# Reading a minibinder's interface with a phosphatase domain

Target sequence: MLQLCKVTNALFISNARSACSDELIQQEAVTLCINVSKQQPFPSTGVTRLQVPVYDDPNEDLHSHFDRCADAIQQEADRGGRSVVYCKNGRSRSASICVAYLMKHRDLSLTAALQDEFTVEMDQWGVVDTFSLIVN

Starting minibinder, 84 residues: MSELERLLERAQELFREADAEEAAVRAASASGSSPAARRERSSIRRLMRFLSLVIQLYYYDQPIERERARAQTPLGKLLKRLFQ

The target is a tyrosine specific protein phosphatases domain-containing protein from Clupeocephala. Its site runs from an acidic loop around Asp56 and Pro58, past Ser92 and Ser96, to a largely nonpolar helical surface that includes Phe66, Ala100 and Met103. The binder's second helix makes most of the contacts.

Nothing here is measured in a laboratory: the structures are predicted, and each effect is judged by how the modelled interface scores. Every mutation is made in the binder and compared with the working design, the best sequence up to that point.

## Around target Asp67 and Trp125

The first design carries Pro63→Lys, replacing a proline that has no lasting contact with the target. It scores far above the start and becomes the working design. Lys63 forms a salt bridge with target Asp67, and binder Arg68 gains a hydrogen bond to the backbone of target Lys104, although binder Glu67 also comes near the like charge of target Asp67. Both the new charge pair and the removal of a helix-disrupting proline may contribute.

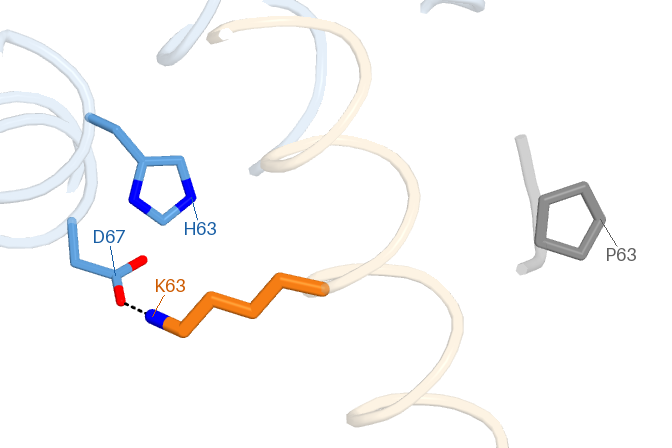
Pro63→Lys beside target His63 and Asp67, with the old binder overlaid on the new pose, the old side chain gray, the new one orange and target residues blue. The close-ups each come from a single predicted structure, whose polar contacts are dashed; the description keeps to bonds found in a majority of the models.

Ser43→Asn/Arg45→Pro alters residues that only graze target Trp125 and Pro58, respectively. The pair scores level with the working design and is not kept. Asn43 stays marginal, Pro45 has no steady partner, and binder Met48 leaves target Pro58, suggesting that these peripheral contacts matter little.

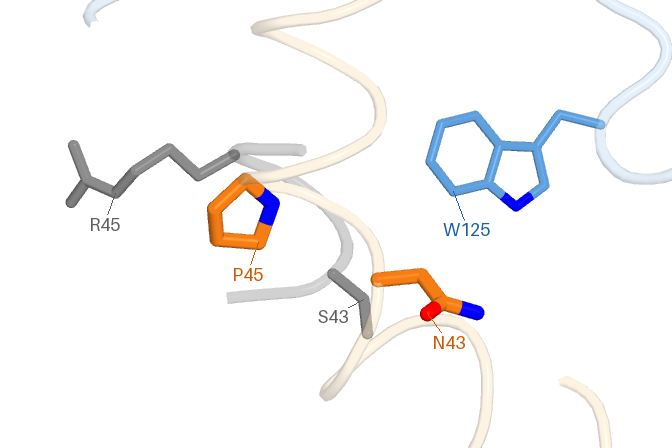
Ser43→Asn/Arg45→Pro, shown with target Trp125.

Tyr60→Met replaces a ring that lies against target Phe66, Asp67 and Ala100 and hydrogen-bonds to Asp67. The mutation is predicted to destabilize the complex, so tyrosine stays. Methionine reaches target Met103 and Lys104 but gives up Ala100 and the hydrogen bond. A flexible nonpolar chain probably cannot replace both the ring and its hydroxyl.

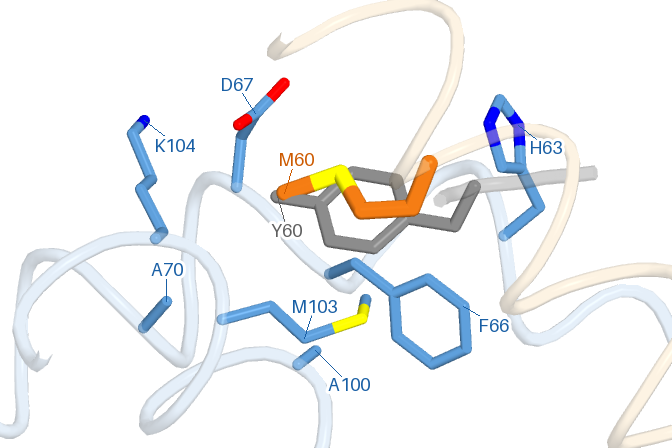
Tyr60→Met among target Phe66, Asp67, Ala100, Met103 and Lys104.

## Target Ser92, Ser96 and the Trp125 edge

Leu53→Asn puts a polar group where leucine rests against target Leu62, Ser92 and Ser96. Predicted stability is essentially unchanged, and the working design keeps leucine. Asn53 hydrogen-bonds to both serines, which plausibly offsets the lost nonpolar contact.

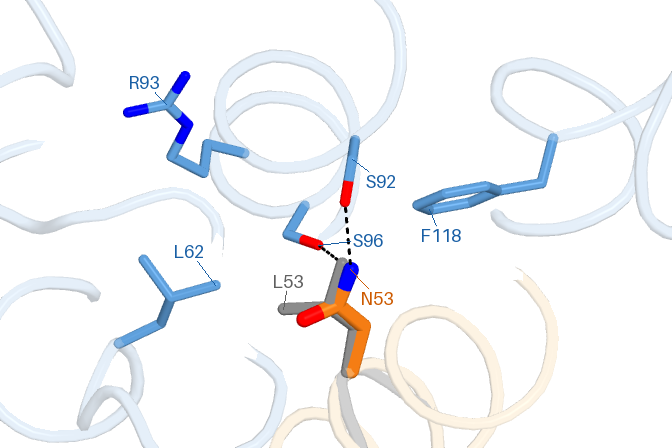
Leu53→Asn with target Leu62, Ser92 and Ser96.

Ser43→Gln lengthens the side chain that brushes target Trp125. This design ties with the working design and is set aside. Glutamine makes the same glancing contact, and nothing else at the interface changes.

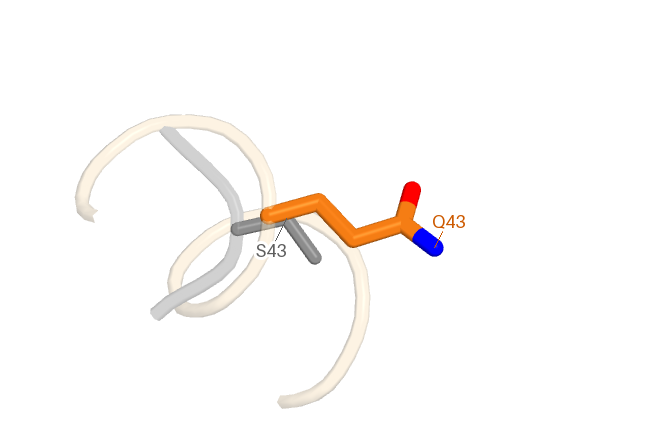
Ser43→Gln, with no target residue near enough to draw.

Ser43→Arg/Leu53→Lys changes both the serine at the edge of target Trp125 and the leucine against target Leu62, Ser92 and Ser96. Together they are predicted to stabilize the complex, and both are carried forward. Lys53 retains leucine's partners, adds target Arg93 and Phe118, hydrogen-bonds to target Ser92 and forms a salt bridge with target Asp56. Arg43 remains marginal, while binder Arg10 and Phe15 meet target Ile134 and Pro58. The contacts point toward lysine, but neither mutation is tested alone.

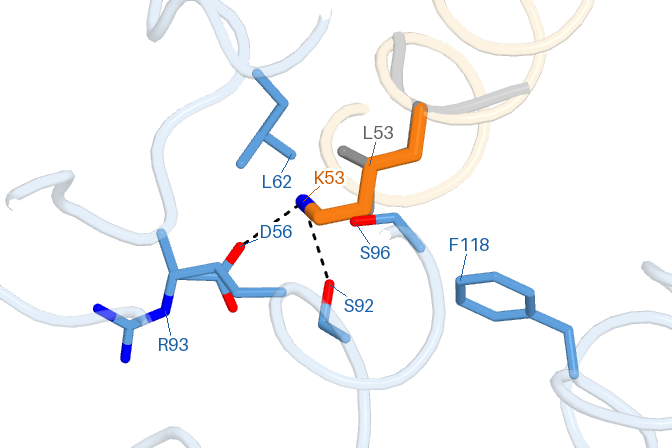
Leu53→Lys among target Asp56, Leu62, Ser92, Arg93, Ser96 and Phe118.

Lys53→Tyr exchanges that lysine, with its links to target Asp56 and Ser92, for an aromatic ring. The result scores below the working design and is dropped. Tyrosine hydrogen-bonds to target Asp56 and the backbone of Asp57, but loses the salt bridge and contact with target Ser96 and Phe118. A slender, positive side chain seems to suit this partly polar pocket better.

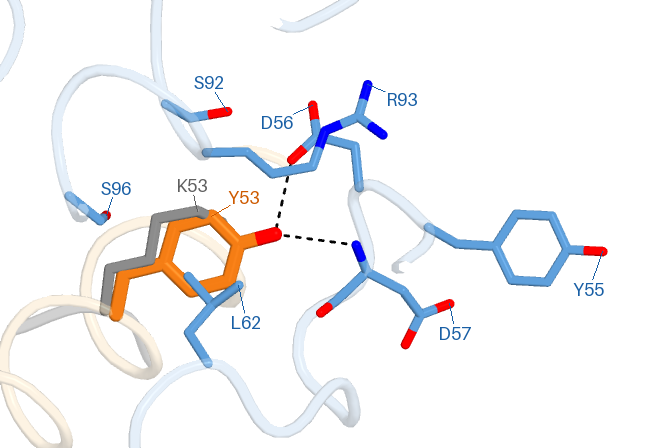
Lys53→Tyr with target Asp56, Asp57, Leu62, Ser92 and Arg93.

## The binder's first helix and the target's acidic loop

Leu14→Ile alters a first-helix residue with no persistent target contact. It is predicted to destabilize the complex and is not adopted. Ile14 has no steady partner either, yet binder Arg10, Phe15 and Lys53 lose contact with target Ile134, Pro58 and Ser96, respectively. The effect is presumably indirect, perhaps through how the binder's helices fit together.

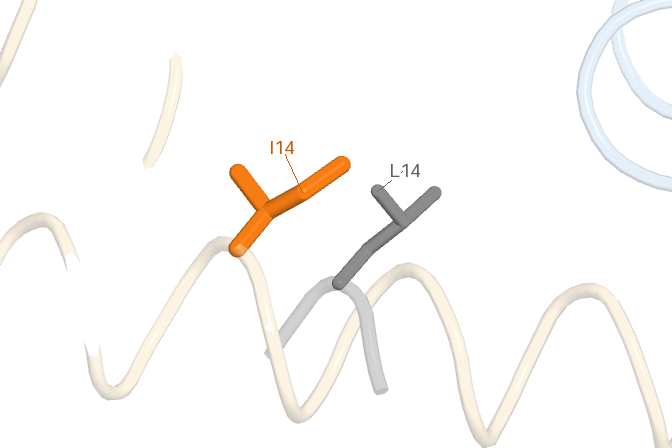
Leu14→Ile, with the old binder overlaid on the new pose and no target residue close enough to show.

Arg49→Gln removes the charge from a residue that lies along target Asp56 and Pro58 and forms a salt bridge with Asp56. The working design scores above this variant, so arginine remains. Glutamine still touches target Pro58 and hydrogen-bonds to the backbone of Asp56, apparently a poor substitute for a charge pair on this acidic loop.

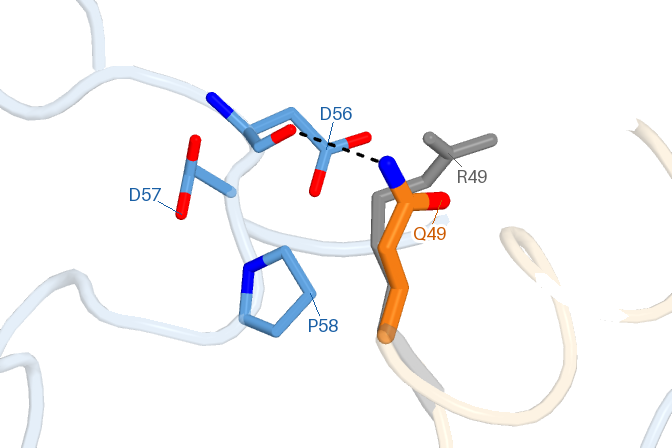
Arg49→Gln beside target Asp56, Asp57 and Pro58.

## The target's helical surface

Tyr60→Arg replaces the ring that now contacts target Phe66, Asp67, Ala100 and Lys104 and hydrogen-bonds to Asp67. This design scores far below the working design and is discarded. Its placement on the target is too uncertain for contacts to be read. One possibility is that a charged group fits badly on this partly nonpolar surface, despite the nearby aspartate.

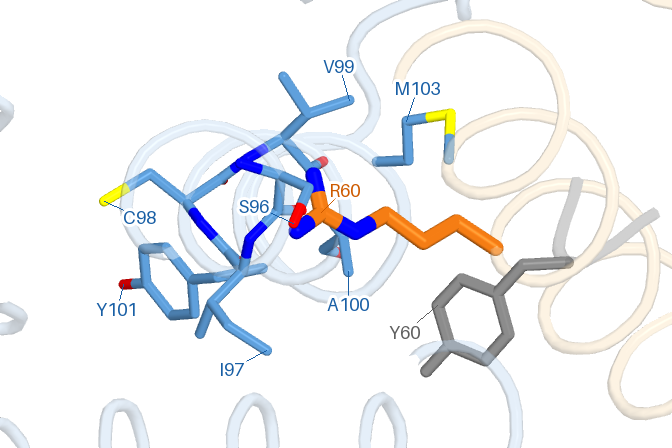
Tyr60→Arg overlaid on the earlier design's pose, with target Ser96, Val99, Ala100 and Met103.

In Phe50→His/Asp61→Ala, the outgoing phenylalanine touches target Phe118, Glu121, Met122 and Trp125, and the aspartate touches target Met103. The prediction hardly moves, and neither mutation is kept. His50 trades the old partners for target Thr130, while Ala61 still meets target Met103. New contacts elsewhere may compensate, or the two mutations may offset each other.

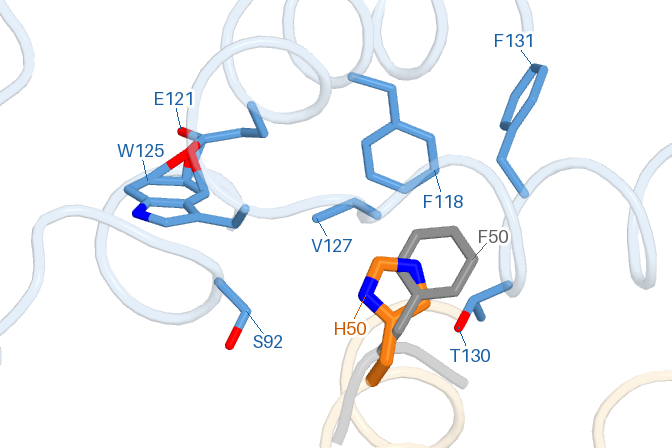
Phe50→His with target Phe118, Glu121, Trp125 and Thr130.

Leu57→Met/Ile64→Met changes a leucine nestled among target Phe66, Ser96, Val99, Ala100 and Met103, and an isoleucine against target Met103 and Lys104. The pair is predicted to destabilize the complex and is left behind. Met57 retains only target Ser96 and Val99, Met64 retains only target Lys104, and binder Lys53 loses its salt bridge. The branched side chains probably fit more snugly, though the cost cannot be assigned to either position.

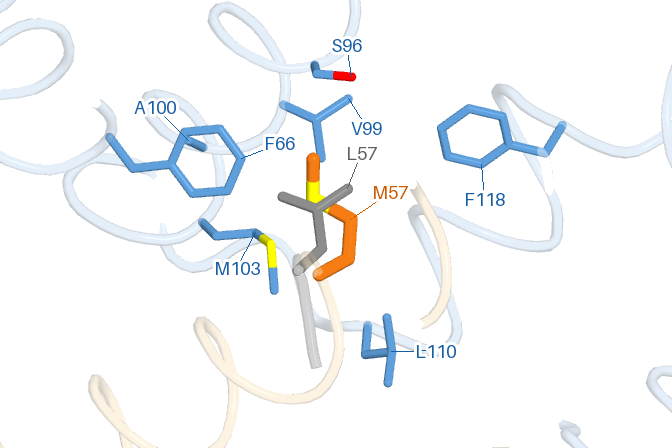
Leu57→Met among target Phe66, Ser96, Val99, Ala100 and Met103.

## Around the rim of the site

Ser52→Trp enlarges a residue that sits against target Pro58 and hydrogen-bonds to its backbone. The variant scores below the working design, which keeps serine. Tryptophan preserves those interactions and adds contact with target Asn59 and a hydrogen bond to the backbone of Glu60, while binder Lys53 leaves target Ser96. The contacts do not readily explain the decline.

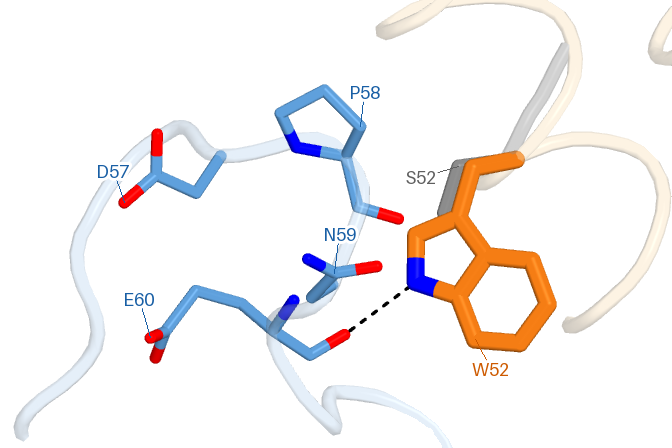
Ser52→Trp beside target Asp57, Pro58, Asn59 and Glu60.

Tyr58→Ile swaps a ring resting on target Leu110 for a smaller, branched side chain. It scores above the working design and takes its place. Ile58 touches the same leucine, and binder Arg43 now settles against target Trp125. A compact nonpolar residue may let the helix seat better, although the local contacts reveal little.

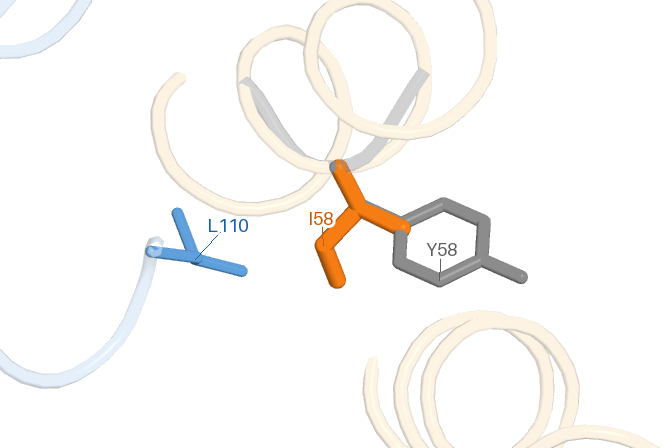
Tyr58→Ile next to target Leu110.

Arg68→Lys shortens a residue that forms a salt bridge with target Asp107 and hydrogen-bonds to the backbone of target Met103 and Lys104. The two designs score about equally, and arginine stays. Lysine keeps only the salt bridge, suggesting that the backbone bonds add little.

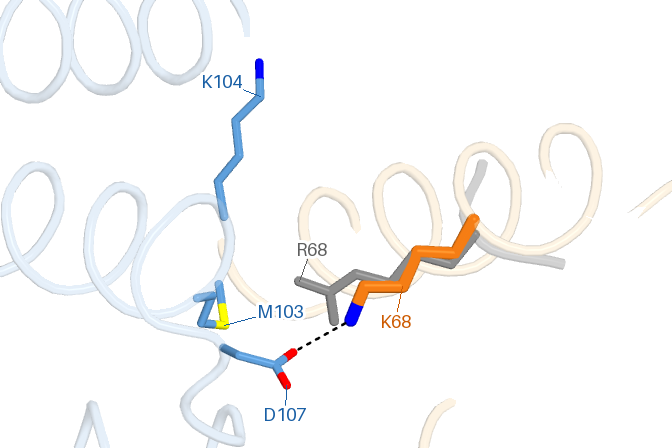
Arg68→Lys with target Met103, Lys104 and Asp107.

Leu51→Glu introduces an acid where leucine has no consistent target partner. The predicted effect is neutral, leaving the working design unchanged. Glu51 reaches target Thr130, while gains and losses elsewhere, including the loss of the hydrogen bond between binder Lys53 and target Ser92, appear to balance.

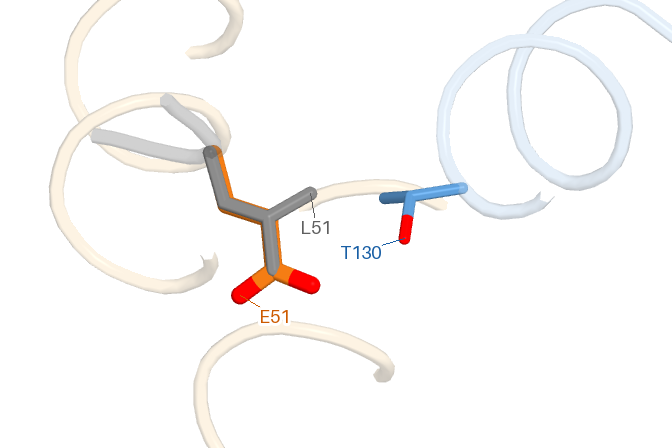
Leu51→Glu beside target Thr130.

## The whole interface

The best design overall carries Ser43→Arg/Leu53→Lys/Tyr58→Ile/Pro63→Lys. It scores far above the start, and its interface is predicted with confidence.

Final sequence: MSELERLLERAQELFREADAEEAAVRAASASGSSPAARRERSRIRRLMRFLSKVIQLIYYDQKIERERARAQTPLGKLLKRLFQ

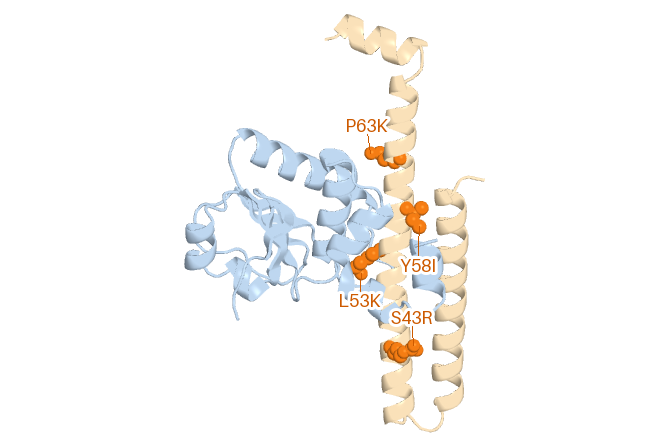
The final complex, with the target pale blue, the binder pale orange and side chains that differ from the start as orange spheres.

The predictions favor a helix with a nonpolar center and positive side chains facing the target's aspartates. Binder Arg49 and Lys53 pair with target Asp56, and binder Lys63, the source of the largest gain, pairs with target Asp67. At binder position 68, either arginine or lysine serves for target Asp107.

In the center, they favor tyrosine at binder position 60, with its ring against target Phe66 and Ala100 and a hydrogen bond to target Asp67. Branched nonpolar residues suit the neighboring surface: binder Leu57 and Ile64, tested only together, and Ile58 against target Leu110. Beside target Pro58, the small binder Ser52 is preferred to tryptophan. Binder positions 43 and 51 appear more tolerant.

The predictions disfavor proline at binder position 63, methionine or arginine at 60, glutamine at 49, tyrosine in place of Lys53, and paired methionines at 57 and 64. They also disfavor isoleucine at 14, even though that binder position makes no steady contact with the target.